User: What chemical problem does this site pose for a binder?

Model: The target, an anti-RNA polymerase sigma 70 factor from Oceanospirillum, presents helices on which hydrophobic side chains lie among many acidic ones. A binder has to cover the oily parts without leaving charges buried and unpaired. All structures and binding outcomes here come from computer models of the complex, not from measurement.

User: The target sequence is MLEGCKNAQERWSGVHELIDKWLHERQSLIVCYTGLVQTVKSDQLPRIEQIKALCDVMVDYTSAGHFEVFEQLYREAEAFADQSALDLGEKILPKIQVSTEVILDFNEKIESGLLSEGLAPISEQLSLLGEHLADRFQHEDQLIETLHTAHQELAST

The starting design, an 87-residue minibinder, is NEKEEEVIEIIEEFVERLEFYIEIFFEKVEEFFELLEDIGPEDFDDPEEFEQLKTRLTKTGRLIKLAIKFIIRIIEKIIEEIEELLQ

The two are predicted to dock like this:
Amino acid sequence: MLEGCKNAQERWSGVHELIDKWLHERQSLIVCYTGLVQTVKSDQLPRIEQIKALCDVMVDYTSAGHFEVFEQLYREAEAFADQSALDLGEKILPKIQVSTEVILDFNEKIESGLLSEGLAPISEQLSLLGEHLADRFQHEDQLIETLHTAHQELAST
Amino acid sequence: NEKEEEVIEIIEEFVERLEFYIEIFFEKVEEFFELLEDIGPEDFDDPEEFEQLKTRLTKTGRLIKLAIKFIIRIIEKIIEEIEELLQ
Repeated sequence: MLEGCKNAQERWSGVHELIDKWLHERQSLIVCYTGLVQTVKSDQLPRIEQIKALCDVMVDYTSAGHFEVFEQLYREAEAFADQSALDLGEKILPKIQVSTEVILDFNEKIESGLLSEGLAPISEQLSLLGEHLADRFQHEDQLIETLHTAHQELAST
Repeated sequence: NEKEEEVIEIIEEFVERLEFYIEIFFEKVEEFFELLEDIGPEDFDDPEEFEQLKTRLTKTGRLIKLAIKFIIRIIEKIIEEIEELLQ
């Protein structure tokens, strides 16, 4: 898709649209997460469909991040020959990857029947997930700023 | 009809994305096998080298798992769209 771009401005705008779509998916993830937290705080055992919705959007969001967004961010920074941005990105990405492990572990526990173990284990796992999601989103925003937003003015020339 | 054409276009987009992720899956599997081929007995004698190897394998394995989960998700979405055509 972005491989056919003929100038820096066209490429930058295409990556910006990809990021915008991805961040809308982040909002869906946040809505699913907070809804599930609300159910648990009301002492209600969530239905499998509610938890599955969170698990599914987390897979969608993290997959698009790792395989689509981050790849385009690095390609864009390389096109601008911004080595200091690339170096900083290499320090941020491992911090994002930590949360990916937490997300996958959560999904595996649901698949293994965590829901049948009652509210307390689910509440514990949601708290852990929320901490890592918050950290992830902060680091994702750093990555976007460093590899993409900082190049907006250069793309316009 | 226009509704059927819209659903078919959505399915085609999912199929293109499925093909993309299948390629990613095979790329990551190749990376995983390359890491395994580099393992020698000496990698277990140095704790720092062992931890670096473990980290690289875990990272690549995690990405393989993520790709598989997303491939399954895309297939589920395609099936849902086909089911919608039948209603």

Is the Phe20 to Ile variant, in the binder's first helix, predicted to bind better?

Model: No, it is predicted to be comparable. Phe20 only grazes the target's Phe67 and Glu68, and Ile makes no lasting contact, so there seems little to lose. The starting design remains the current lead.

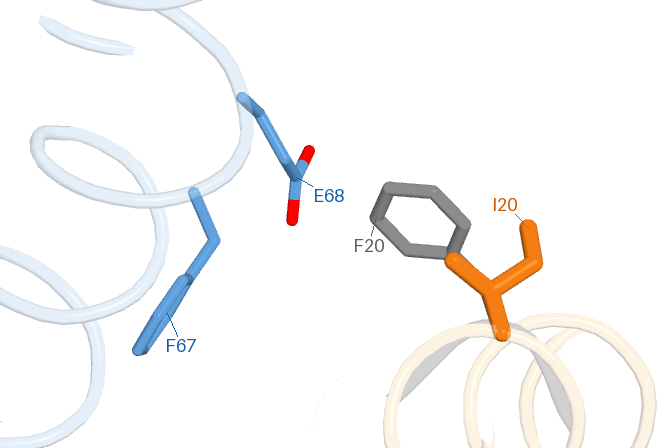
Phe20 to Ile near target Phe67 and Glu68, with the old side chain gray, the new one orange and target residues blue. The close-ups each come from a single predicted structure, whose polar contacts are dashed; a bond that most other predictions lack is treated as absent in the text.

User: Before I order Ile24 to Glu, does it hurt binding?

Model: No, it is essentially neutral in the predictions. Glu rests against target Phe67 as Ile does, probably through its methylene groups. Binder Phe20 gains packing while Leu63 and Leu66 lose some, and the lead stands.

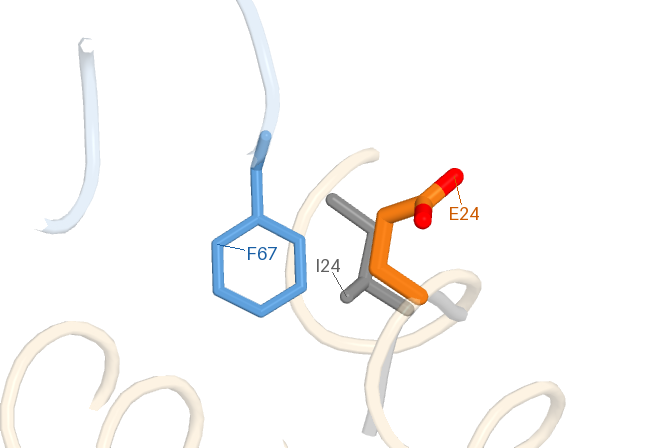
Ile24 to Glu beside target Phe67.

User: Could Arg62 to Lys, in the third helix, cost the binder some grip?

Model: No, the predicted grip tightens. Arg packs against target Glu101 and forms a salt bridge with it. Lys keeps that packing, adds Leu104 and pairs with Asp105 instead. Its slender chain may fit better along the leucine while still reaching an acid. This becomes the current lead.

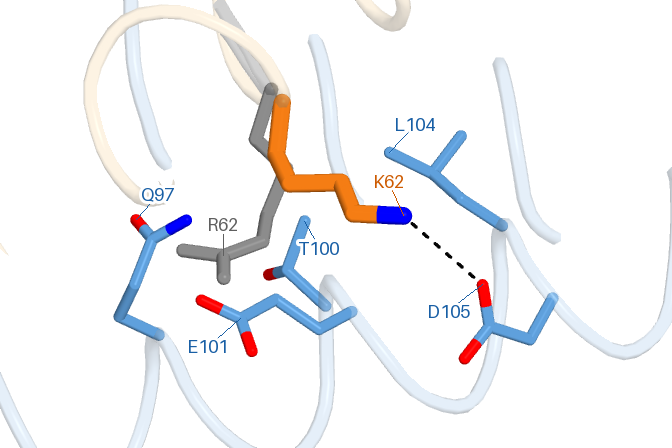
Arg62 to Lys among target Glu101, Leu104 and Asp105.

User: How would Arg17 to Lys, Phe20 to Ile and Leu63 to Lys together change the interaction?

Model: They are predicted to weaken it greatly, and the lead stays. In the lead, Arg17 pairs with target Glu68, Phe20 is peripheral and Leu63 lies against target His66 and Phe67. The variant finds no reliable binding position. Putting a charge against those rings could be costly, but the mutations cannot be separated.

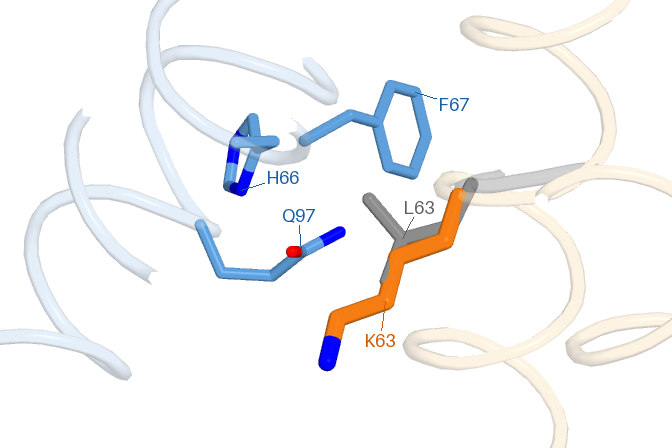
Leu63 to Lys near target His66, Phe67 and Gln97, with the variant overlaid on the earlier design's pose.

User: With Ile24 to Lys, Leu57 to Val and Phe70 to His, does the binder hold on any differently?

Model: Yes, it is predicted to hold on better, and all three carry forward. Lys24 keeps the contact with target Phe67 and adds a salt bridge to Glu71. His70 gives up Phe's contact with target Val59 but stays against Asp60 and Ser63, polar neighbors that may suit it. Position 57 has no steady contact either way, and binder Leu63 trades target Phe67 for Gln97. No single mutation can claim the gain.

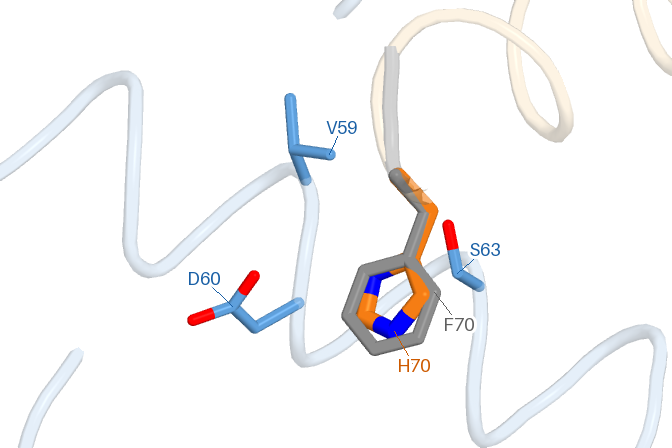
Phe70 to His beside target Val59, Asp60 and Ser63.

User: What verdict would you give Lys69 to Leu?

Model: Unfavorable; predicted binding goes down, so the lead is unchanged. Lys69 lays its chain across target Val59 and Leu104 and ends in a salt bridge with Glu111. With Leu, the binder docks differently and this residue meets target His66. The lysine may help fix the binder's position.

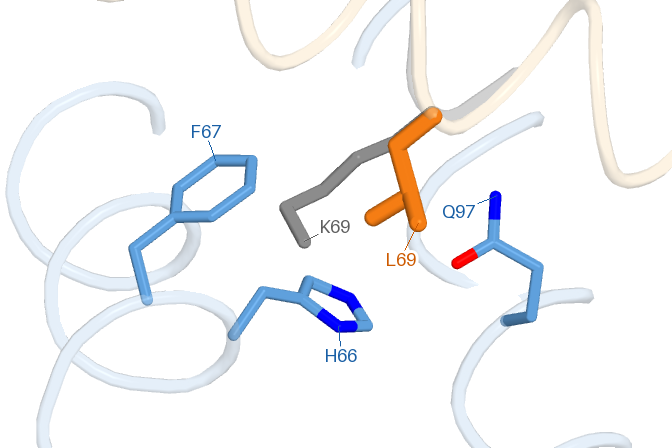
Lys69 to Leu with target His66, Phe67 and Gln97, the old binder overlaid on the new pose.

User: Is the Leu66 to Gln variant predicted to be the better binder?

Model: No, it is predicted to be far worse, and is dropped. Leu66 nestles among target Thr62, Ser63, His66, Phe67 and Leu104. Gln hydrogen-bonds to Thr62 and Ser63 and still touches Phe67, but loses His66 and Leu104. Those bonds apparently cannot repay the lost packing and the cost of burying an amide.

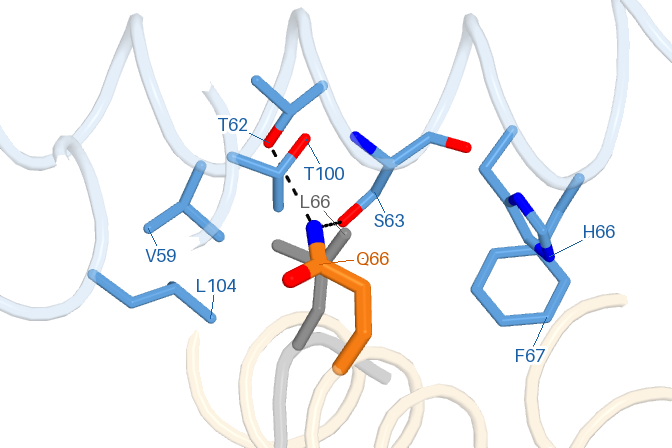
Leu66 to Gln among target Thr62, Ser63, His66, Phe67 and Leu104.

User: Would Arg17 to Asn, Lys24 to Val and Lys69 to Met hurt binding?

Model: Yes, predicted binding suffers badly, so the lead holds. Asn17 loses touch with the target, Val24 keeps target Phe67, and Met69 keeps Val59 and Leu104 while adding Asn107. The salt bridges to target Glu68, Glu71 and Glu111 all vanish, which suggests that packing alone is not enough, though each one's share is unknown.

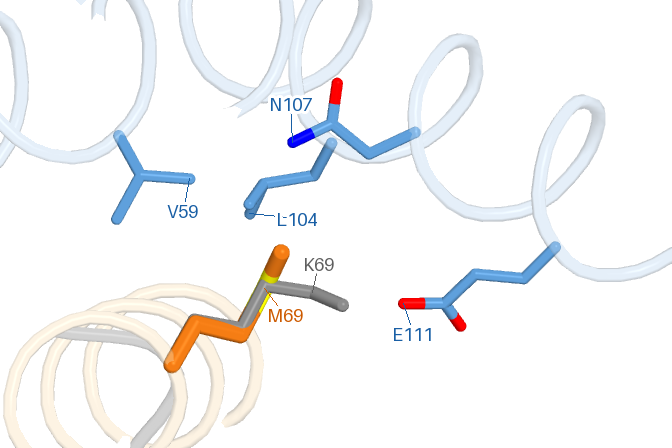
Lys69 to Met near target Val59, Leu104, Asn107 and Glu111.

User: Could Arg17 to Gln, Lys24 to Val and Leu63 to Lys loosen the grip?

Model: Yes, the predicted grip loosens sharply, and the variant is set aside. The mutations remove the charges that pair with target Glu68 and Glu71, and add one where Leu63 meets target His66 and Gln97. No dependable complex emerges. Both variants with Lys63 behave this way, but both also replace Arg17, so the cause stays open.

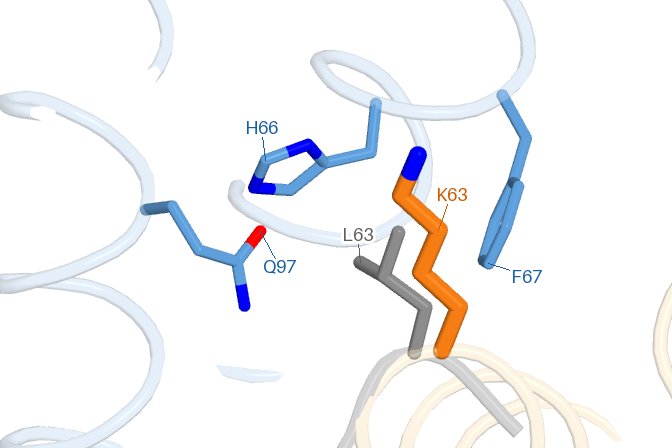
Leu63 to Lys near target His66, Phe67 and Gln97.

User: How would Lys59 to Tyr change the interaction?

Model: It likely wouldn't, according to the models, and the lead keeps Lys. Tyr retains the packing on target Gln97 and adds Thr100. Meanwhile binder Lys62 gains a salt bridge to target Glu101 but leaves Leu104, and binder Leu63 leaves Gln97. The gains and losses may cancel.

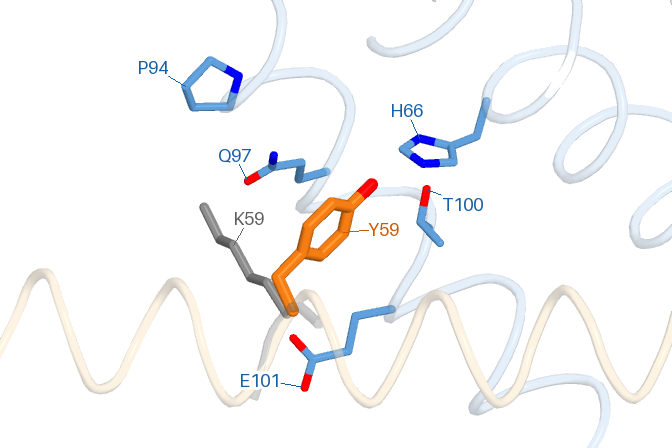
Lys59 to Tyr near target Pro94, Gln97 and Thr100.

User: If we swap in Leu63 to Tyr, Ala67 to Leu and Lys77 to Thr, does the hold change?

Model: Yes, the binder is predicted to lose much of its hold, so none is kept. Tyr63 adds target Phe67 to its contacts with His66 and Gln97, Leu67 touches Phe67 as Ala does, and Thr77 loses the salt bridge to target Asp60. Crowding around Phe67 or the missing charge could be responsible, but the contacts don't settle it.

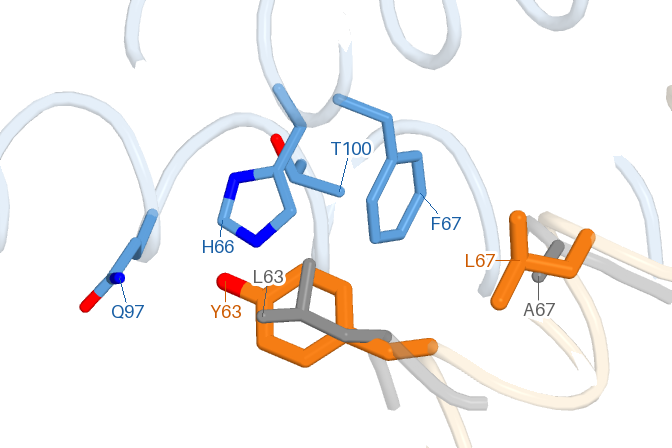
Leu63 to Tyr and Ala67 to Leu near target His66, Phe67 and Gln97.

User: What is your verdict on Tyr21 to Met, Thr58 to His and Lys65 to Gln?

Model: Favorable; predicted binding goes up, making this the current lead. His58 hydrogen-bonds to target Glu101, where Thr has no steady partner. Met21 keeps only target Phe67, shedding Tyr's hydrogen bonds to Glu68 and the backbone of Ser63 and Ala64. Gln65 loses the salt bridge to target Glu108 and just brushes Leu104, and binder Lys77 lets go of target Asp60. With so many polar contacts gone, the contacts don't readily explain the gain, and no mutation is isolated.

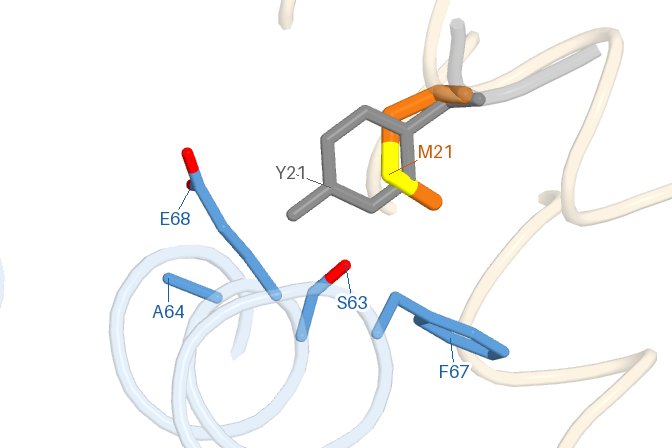
Tyr21 to Met beside target Ser63, Ala64, Phe67 and Glu68.

User: Is a variant with Phe20 to Leu, Lys62 to Ser and His70 to Asp predicted to do better?

Model: No, it is predicted to do worse, and the lead stays. Leu20 keeps target Glu68 but loses Phe67. Ser62 gives up the salt bridge to target Asp105 and hardly reaches Glu101 or Leu104. Asp70 hydrogen-bonds to target Ser63, as His does in the lead, but puts a negative charge beside Asp60. Lost reach and repulsion may both contribute.

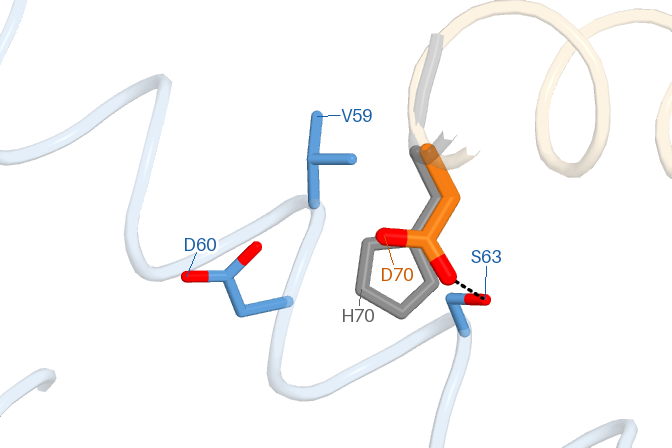
His70 to Asp near target Val59, Asp60 and Ser63.

User: Before I order Phe33 to Pro, Lys59 to Asn and Lys69 to Leu together, do they hurt binding?

Model: Yes, predicted binding suffers, so they are not carried forward. Position 33 has no steady target contact, though proline could disturb the first helix. Asn59 packs on target Gln97, which Lys now only skims. Leu69 keeps target Val59 but loses Leu104 and Glu111.

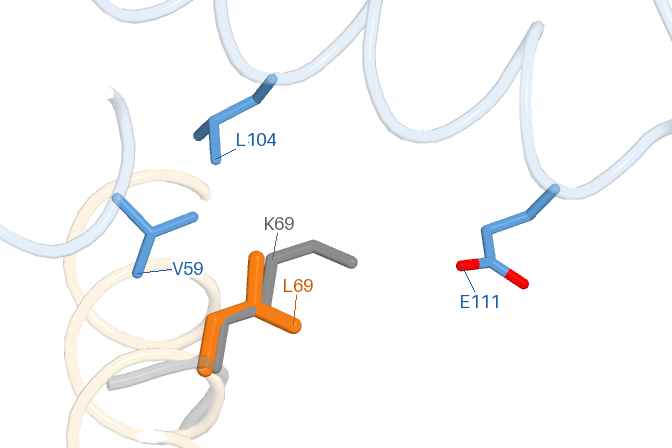
Lys69 to Leu near target Val59, Leu104 and Glu111.

User: Could Lys59 to Asn alone cost any grip?

Model: No, the predicted grip stays as before, and so does the lead. Asn adds packing and a backbone hydrogen bond with target Gln97, to no evident benefit. It is therefore an unlikely cause of the previous variant's decline.

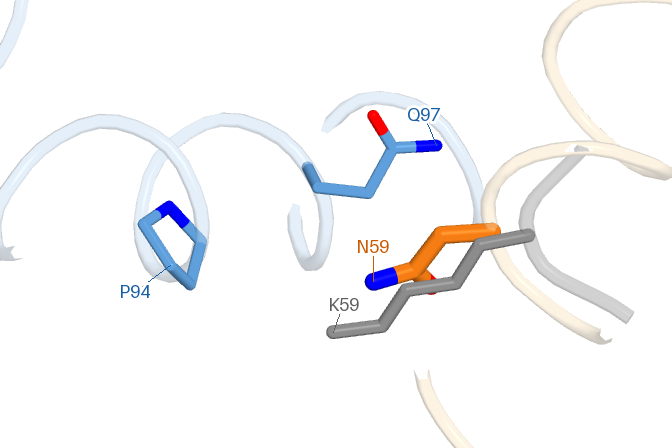
Lys59 to Asn near target Pro94 and Gln97.

User: And how would Lys69 to Leu alone affect the current lead?

Model: It is predicted to weaken binding greatly, and Lys stays. Without the lysine's contacts to target Val59, Leu104 and Glu111, the models settle on no trustworthy arrangement. That points to the need for a long, positively charged side chain, although it doesn't explain why Leu69 does less harm alongside Pro33 and Asn59.

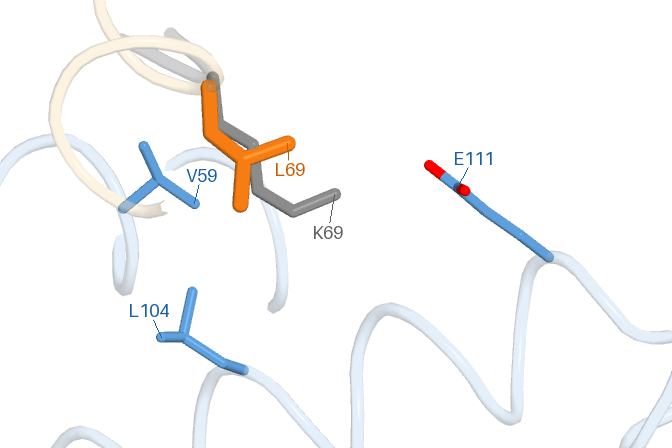
Lys69 to Leu with target Val59, Leu104 and Glu111.

User: Which design is best overall?

Model: The one carrying Tyr21 to Met, Ile24 to Lys, Leu57 to Val, Thr58 to His, Arg62 to Lys, Lys65 to Gln and Phe70 to His. It is predicted to bind far better than the start, with a confidently modeled interface.

Its sequence is NEKEEEVIEIIEEFVERLEFMIEKFFEKVEEFFELLEDIGPEDFDDPEEFEQLKTRVHKTGKLIQLAIKHIIRIIEKIIEEIEELLQ

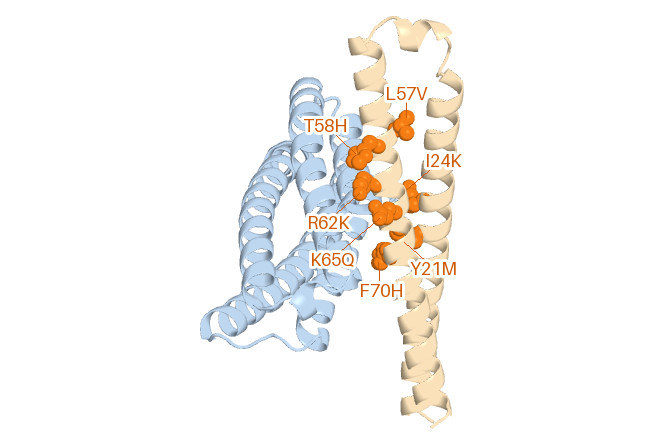
The final complex, with the target pale blue, the binder pale orange and side chains that differ from the start as orange spheres.

User: So what does this target want from a binder?

Model: The predictions favor a hydrophobic center ringed by long, positively charged side chains. The clearest evidence is for binder Leu66, seated between target His66, Phe67 and Leu104, and for Lys69 and Lys62, which cross Leu104 to reach target Glu111 and Asp105.

Other preferences are less certain, because these residues are untested or their support comes from combined mutations. Binder Phe20, Met21, Lys24 and Ala67 cover target Phe67, with Lys24 also reaching Glu71, and Leu63 rests on target His66. Binder His58 and His70 hydrogen-bond to target Glu101 and Ser63, while Arg73 pairs with target Asp56 and Asp60. Binder position 59 tolerates quite different side chains.

The predictions argue against a polar residue at binder position 66 or an uncharged one at 69. More tentatively, they discourage replacing Arg17, adding charge at 63 or bulk at 63 and 67, shortening 62, and placing an acid next to target Asp60.